Scientist: The target is bacterial 3-dehydroquinate dehydratase, an enzyme of the shikimate pathway, and the design is a 66-residue minibinder.

Target: MKKILVINGPNLNLLGSRDPEIYGNKNLQDVERMLNKFLVENKLEKEFEVQFFQSNHEGDLIDFIQDNTKDTHAIIINPGGLTTVGFPLLDALIDSSKLSIEVHISDIHKREEFRRNSIFPNYCVSQISGMGIEGYIQALSDICKYPTEKNNGI

Starting design: MVYLTINKERYDNDPVVRAMYDANYEGLLEKFKDQWEQGPDAVVEFVFESKEDYKKALEEAEKLLQ

Where does the binder sit?

Colleague: Its first strand pairs with the target's strand around Gln127 and Ser129. Its second helix lies by the target's Val125, Asp142 and Tyr146, and its fourth by Met131, Glu134 and Gln138. All the structures and effects on binding here are computed, and none has been checked by experiment.

Scientist: What happens when the binder gets V2A, N7Q and R10M?

Colleague: That design is predicted to be damaging. Originally, binder Val2 rests against target Met131, while Asn7 and Arg10 hydrogen bond to the target's backbone at Pro121 and Tyr123. Methionine cannot replace arginine's hydrogen bond, but the variant has no reliable placement, so the cause is uncertain.

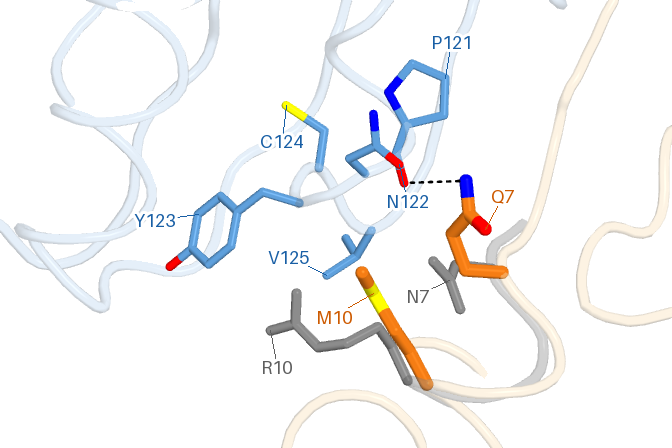
N7Q and R10M near target Pro121 to Val125, with old side chains gray, new ones orange and target residues blue. Each close-up shows one of several predicted models, with close polar atoms joined by dashes; the discussion ignores those that don't recur across predictions.

Scientist: And N7F with R10Q?

Colleague: The pair is predicted to be tolerated. Binder Phe7 gives up asparagine's bond to target Pro121 but lies against Pro121 and Val125 to Gln127. In the first helix, Gln10 bonds to the target's backbone at Pro121, Tyr123 and Cys124. Gains and losses may cancel, and the starting design stays.

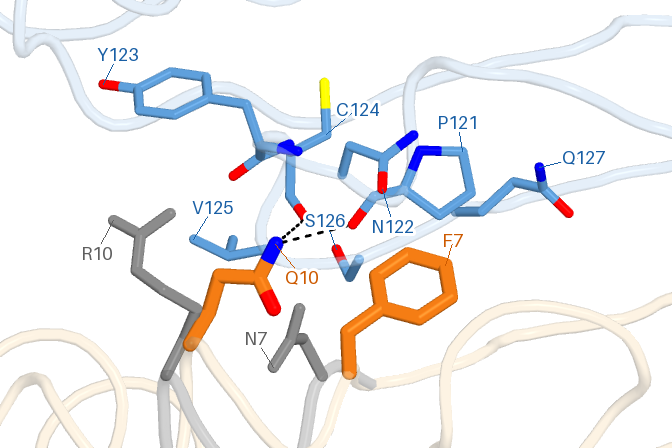
N7F and R10Q beside target Pro121 to Gln127.

Scientist: What about A19Q, in the second helix?

Colleague: It is predicted to be tolerated, with no real gain. Alanine and glutamine both only graze target Tyr146, so the edit is not kept.

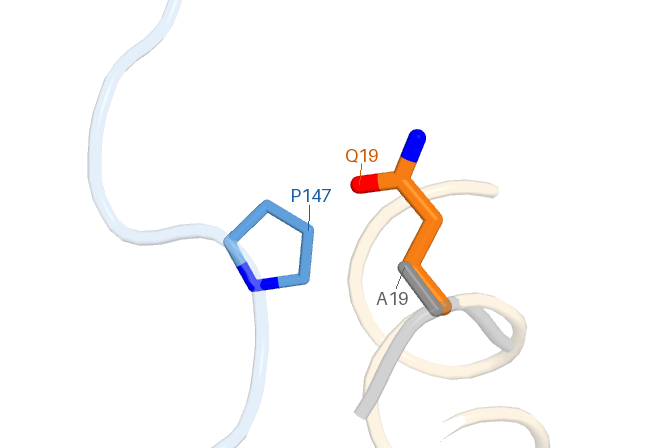
A19Q near target Pro147.

Scientist: Suppose we combine Y3F and Y54S.

Colleague: The combination is predicted to be damaging. Binder Tyr3 lies against target Asp107 and His109, and Tyr54 covers Met131 and hydrogen bonds to Gln138. Phenylalanine keeps a ring whereas serine removes one, which could matter, but no trustworthy complex emerges to show it.

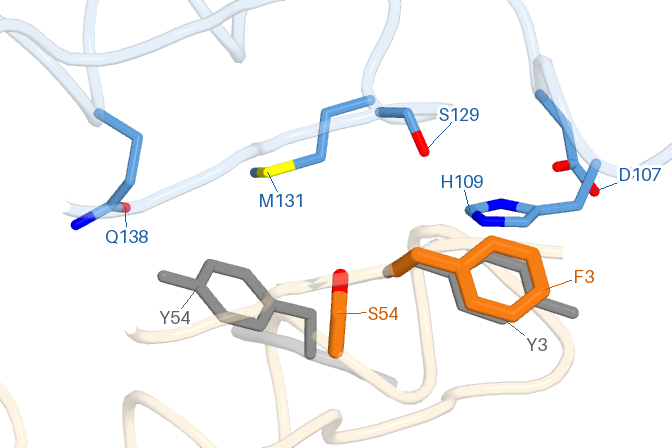
Y3F and Y54S with target Asp107, His109, Ser129, Met131 and Gln138.

Scientist: How do T5I, M20F and K55Y fare?

Colleague: Together they are predicted to be advantageous. Binder Ile5 retains the backbone pairing with target Gln127 and now also leans against it. Phe20 contacts the target's Leu99, Asp142 and Tyr146 as methionine did, trading Ile143 for Ile101 and Val125; a ring plausibly suits this largely nonpolar patch. Tyr55 replaces a salt bridge to target Glu134 with a hydrogen bond and reaches Met131. Although binder Asn7 loses its hold on Val125, all three edits enter the best design so far, sharing the credit.

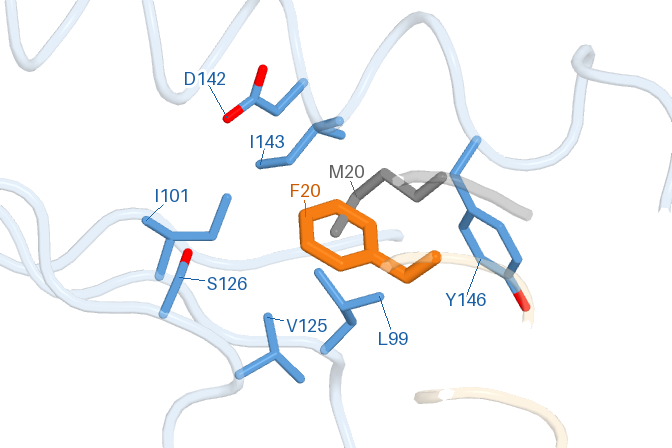
M20F among target Leu99, Ile101, Val125, Asp142, Ile143 and Tyr146.

Scientist: From there, what do I5H, Y25N and Y55R do?

Colleague: They are predicted to be severely damaging. The model cannot settle on a binding arrangement. Beforehand, binder Ile5 touches target Gln127, Tyr25 bonds to Ser126 and Asp142, and Tyr55 bridges Met131 and Glu134. Arginine might seem a natural partner for glutamate, but this design also removes two aromatic rings and a branched strand residue.

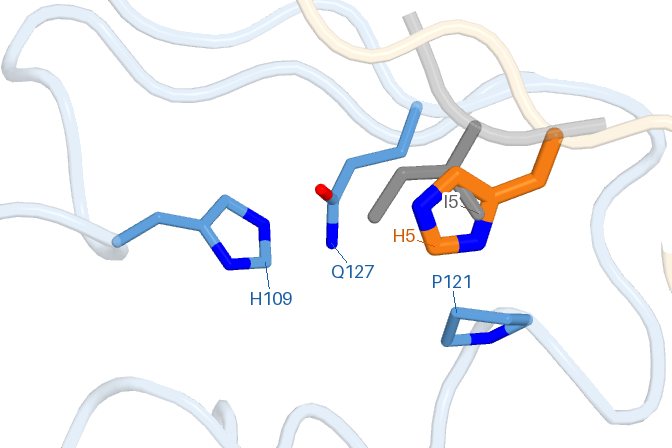
I5H near target His109, Pro121 and Gln127.

Scientist: And I5V alone?

Colleague: Valine is predicted to be tolerated. It preserves the pairing and contact with target Gln127 and touches Pro121, while binder Ala19 loses contact with target Tyr146. Both side chains branch at the beta carbon, which generally suits strands. Ile5 stays.

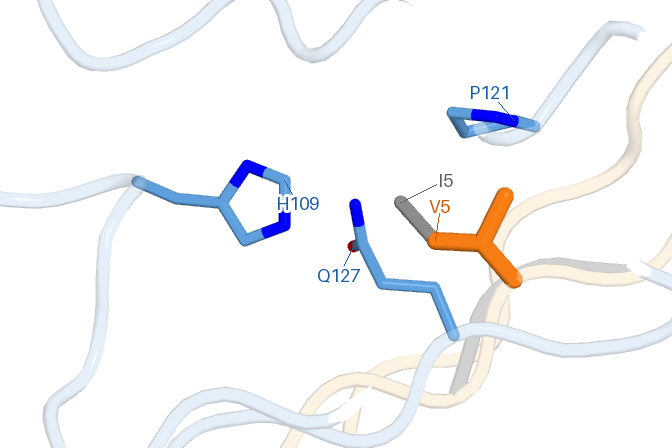
I5V alongside target His109, Pro121 and Gln127.

Scientist: What of I5Q, Y25R and Y55E?

Colleague: This set is predicted to be very damaging, and it yields no dependable complex. It alters the same binder contacts with the target's Gln127, Ser126, Asp142, Met131 and Glu134. Binder Glu55 could be repelled by target Glu134, though that is only one candidate explanation.

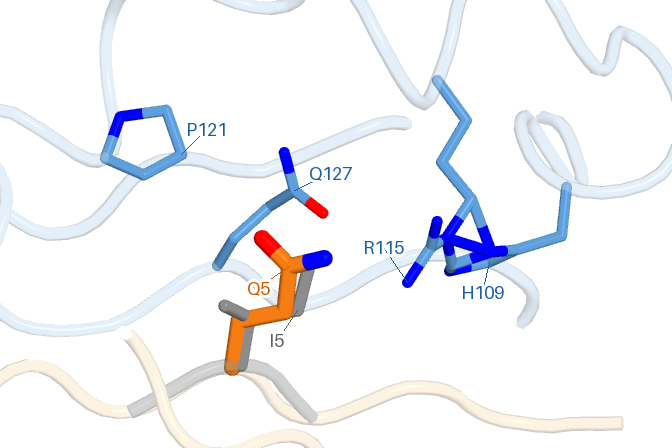
I5Q with target His109, Arg115, Pro121 and Gln127.

Scientist: How about E45Q with Y54F?

Colleague: The prediction is that they are advantageous, and both carry forward. In the binder's second strand, residue 45 only brushes target His109 either way. Phe54 meets target Met131 and Gln138 just as tyrosine did; the hydroxyl's bond to Gln138 is already absent in the preceding design. Shedding an unpaired hydroxyl or a negative charge might help, but the contacts do not explain the gain.

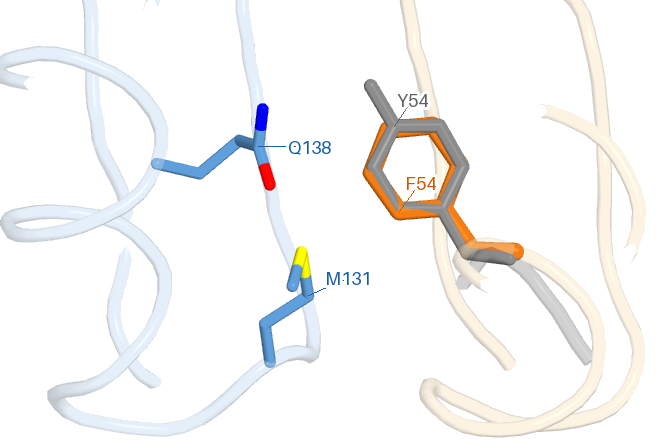
Y54F against target Met131 and Gln138.

Scientist: What comes of R10N, F20L and Y55D?

Colleague: They are predicted to be heavily damaging. Binder Arg10 had bonded to target Tyr123, Phe20 had covered the patch around Leu99, and Tyr55 had bonded to Glu134. Every replacement is smaller, and aspartate would bring like charges together. With no credible bound structure, these remain inferences.

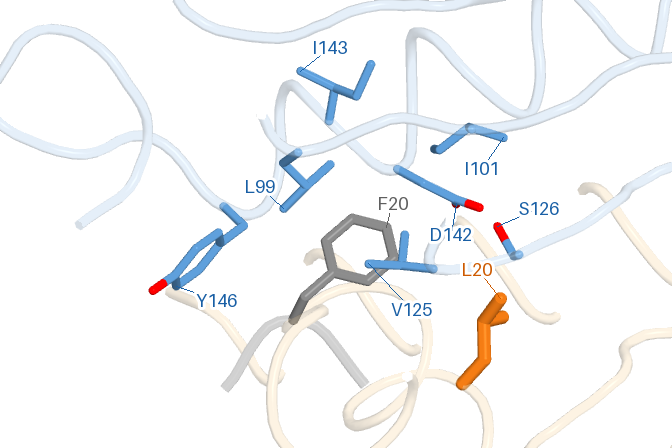
F20L laid onto the earlier design's pose, near target Leu99, Ile101, Val125, Ile143 and Tyr146.

Scientist: And M1Q with N7D?

Colleague: That pair is predicted to be strongly damaging, leaving the binder's position unresolved. Binder Met1 bonds to target Asp107 through its backbone, which glutamine could also do. Asn7 donates a hydrogen bond to the target's Pro121 backbone, which charged aspartate cannot. That makes N7D a suspect, though it is not tested alone.

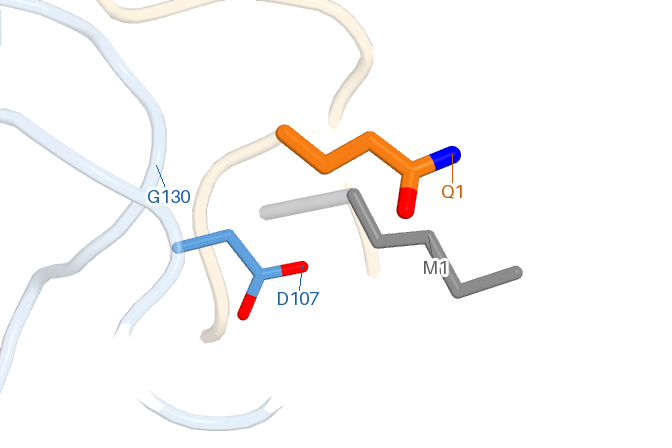
M1Q laid onto the earlier design's pose, beside target Asp107 and Gly130.

Scientist: What does Y21L do in the second helix?

Colleague: It is predicted to be highly advantageous. Binder Tyr21 lay against target Val125 and bonded to its backbone, whereas leucine hardly reaches it. Meanwhile, binder Asn7 regains its contact and backbone pairing with Val125 and adds a bond to the target's Cys124 backbone. Elsewhere, binder Ile5 loses contact with target Pro121, and Ile6 and Tyr25 with Ser126. Perhaps the smaller side chain lets the strand seat better. This becomes the best design so far.

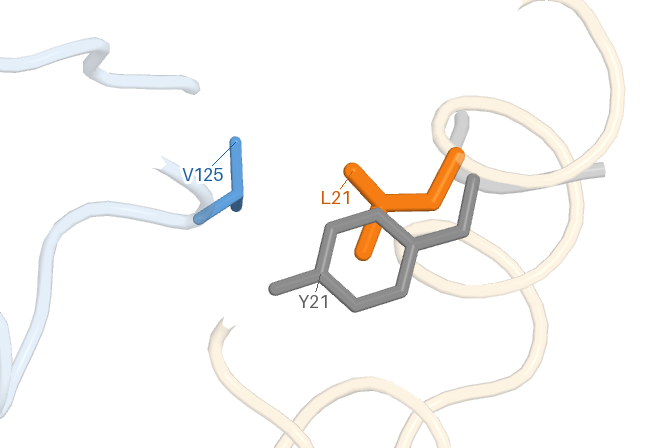
Y21L next to target Val125.

Scientist: What about Y55F and L58M, in the fourth helix?

Colleague: A strongly damaging effect is predicted. Binder Phe55 still meets target Met131 but has no hydroxyl for Glu134, and Met58 loses leucine's faint contact with Gln138. The binder shifts: Asn7 and Arg10 lose their bonds to target Pro121 and Tyr123, while Glu9 and Arg10 move against Val125 and Arg10 bonds to Ser126. The hydroxyl may help anchor the binder, but L58M could contribute too.

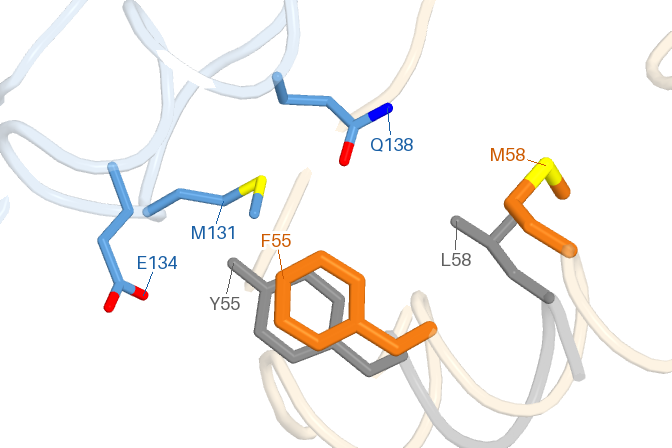
Y55F and L58M with target Met131, Glu134 and Gln138.

Scientist: And A19Q together with L29F?

Colleague: These are predicted to be advantageous, and both are kept. Binder Gln19 adds a hydrogen bond to target Tyr146 on top of the contact alanine made. Residue 29 makes no consistent contact with the target before or after. A19Q alone changed little in the starting design, so the gain could come from its new surroundings, from Phe29 acting within the binder, or both.

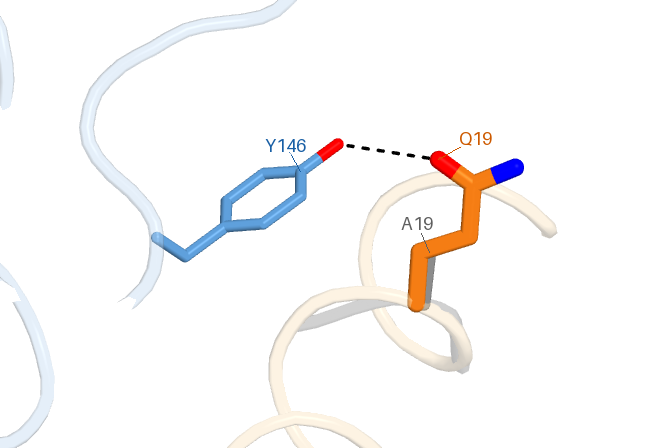
A19Q beside target Tyr146.

Scientist: How does I5V fare in this background?

Colleague: It is again predicted to be tolerated. Valine keeps the same contact and backbone pairing with target Gln127, so isoleucine's extra carbon seems to matter little. The binder retains Ile5.

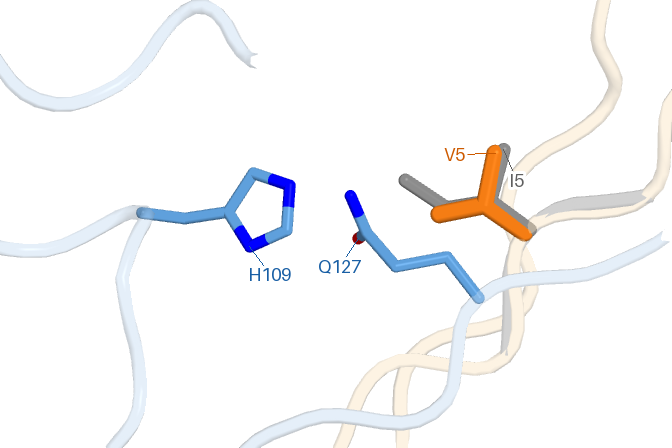
I5V near target His109 and Gln127.

Scientist: Then I5K, Q19E and G39N?

Colleague: The three are predicted to be deeply damaging, with no convincing placement. They put charges where binder Ile5 meets target Gln127 and Gln19 meets Tyr146. Gly39, in a binder loop, makes no lasting target contact, though replacing a loop glycine can strain a fold. Any of these could be responsible.

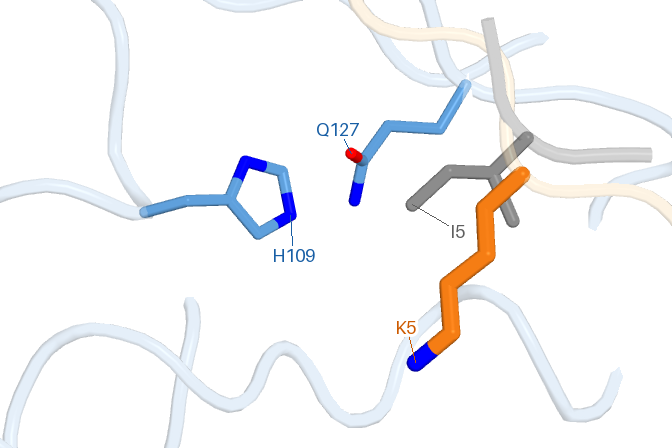
I5K laid onto the earlier design's pose, by target His109 and Gln127.

Scientist: What happens with L4I, Y25F and V43I?

Colleague: Overall, they are predicted to be damaging. Binder Ile4 and Ile43 turn glancing contacts into firmer ones with target Ile128 and Pro121, and Leu21 closes on Val125. Phe25, however, loses tyrosine's hydrogen bond to target Asp142 and most of the contact. Added nonpolar contact may not make up for that polar partnership.

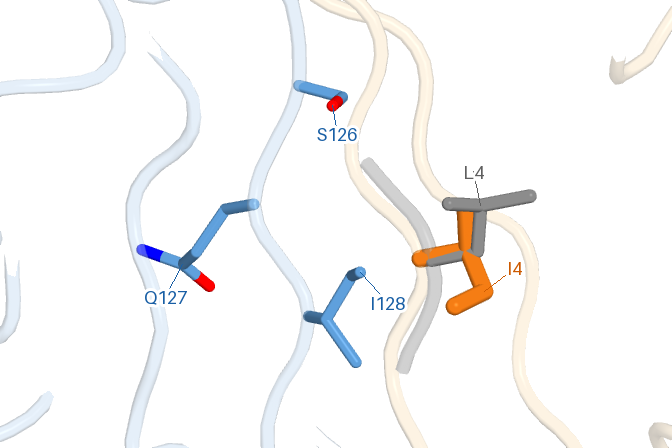
L4I with target Ser126, Gln127 and Ile128.

Scientist: And L4N with Q19M?

Colleague: They are predicted to be severely damaging. Binder Leu4 only skims target Ser126 to Ile128, but asparagine is generally a poorer strand former, and methionine lacks the amide with which Gln19 bonds to target Tyr146. The complex is too uncertain to distinguish these explanations.

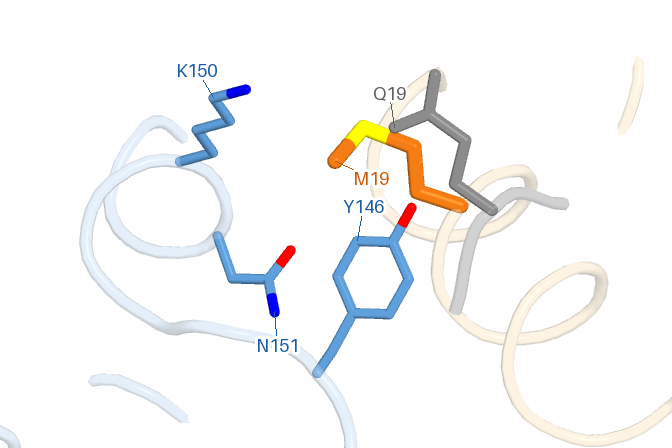
Q19M near target Tyr146, Lys150 and Asn151.

Scientist: Which design comes out best overall?

Colleague: The one carrying T5I, A19Q, M20F, Y21L, L29F, E45Q, Y54F and K55Y. It is predicted to be highly advantageous relative to the start, and its interface is modeled with confidence.

Final design: MVYLIINKERYDNDPVVRQFLDANYEGLFEKFKDQWEQGPDAVVQFVFESKEDFYKALEEAEKLLQ

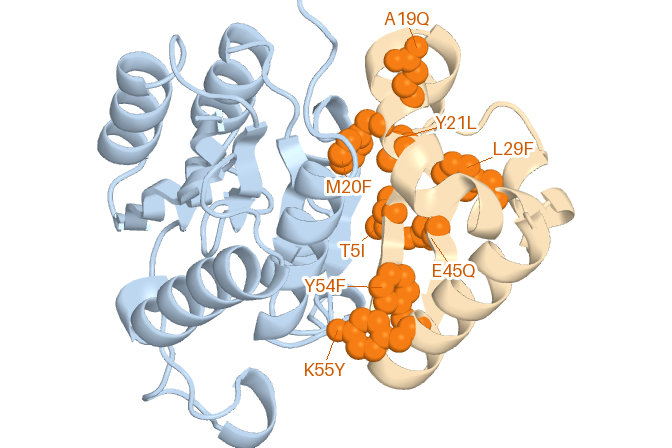
The final complex, with the target pale blue, the binder pale orange and side chains that differ from the start as orange spheres.

Scientist: So what does this target want from a binder?

Colleague: The predictions favor a strand paired with the target's Val125, Gln127 and Ser129, with binder Tyr3 against Asp107 and His109, and isoleucine or valine at position 5. Binder Asn7 and Arg10 supply hydrogen bonds to the target's backbone from Pro121 to Cys124, though phenylalanine with glutamine is a tolerated alternative in the starting design.

In the binder's second helix, they favor Phe20 on the nonpolar patch around target Leu99 and Ile101, leucine over tyrosine at 21, and polar partners: Gln19 for target Tyr146, and Asn24 and Tyr25 for Asp142. In the fourth, binder Phe54 covers target Met131 and Gln138, while Lys51 and Tyr55 engage Met131 and Glu134.

They disfavor designs with histidine, glutamine or lysine at binder position 5, acids at 7, 19 or 55, smaller replacements for Phe20 or the ring at 54, or no tyrosine hydroxyl at 25 or 55. Each of those warnings comes from combined edits, so it is less certain than the predicted preference for Leu21, which rests on a single edit.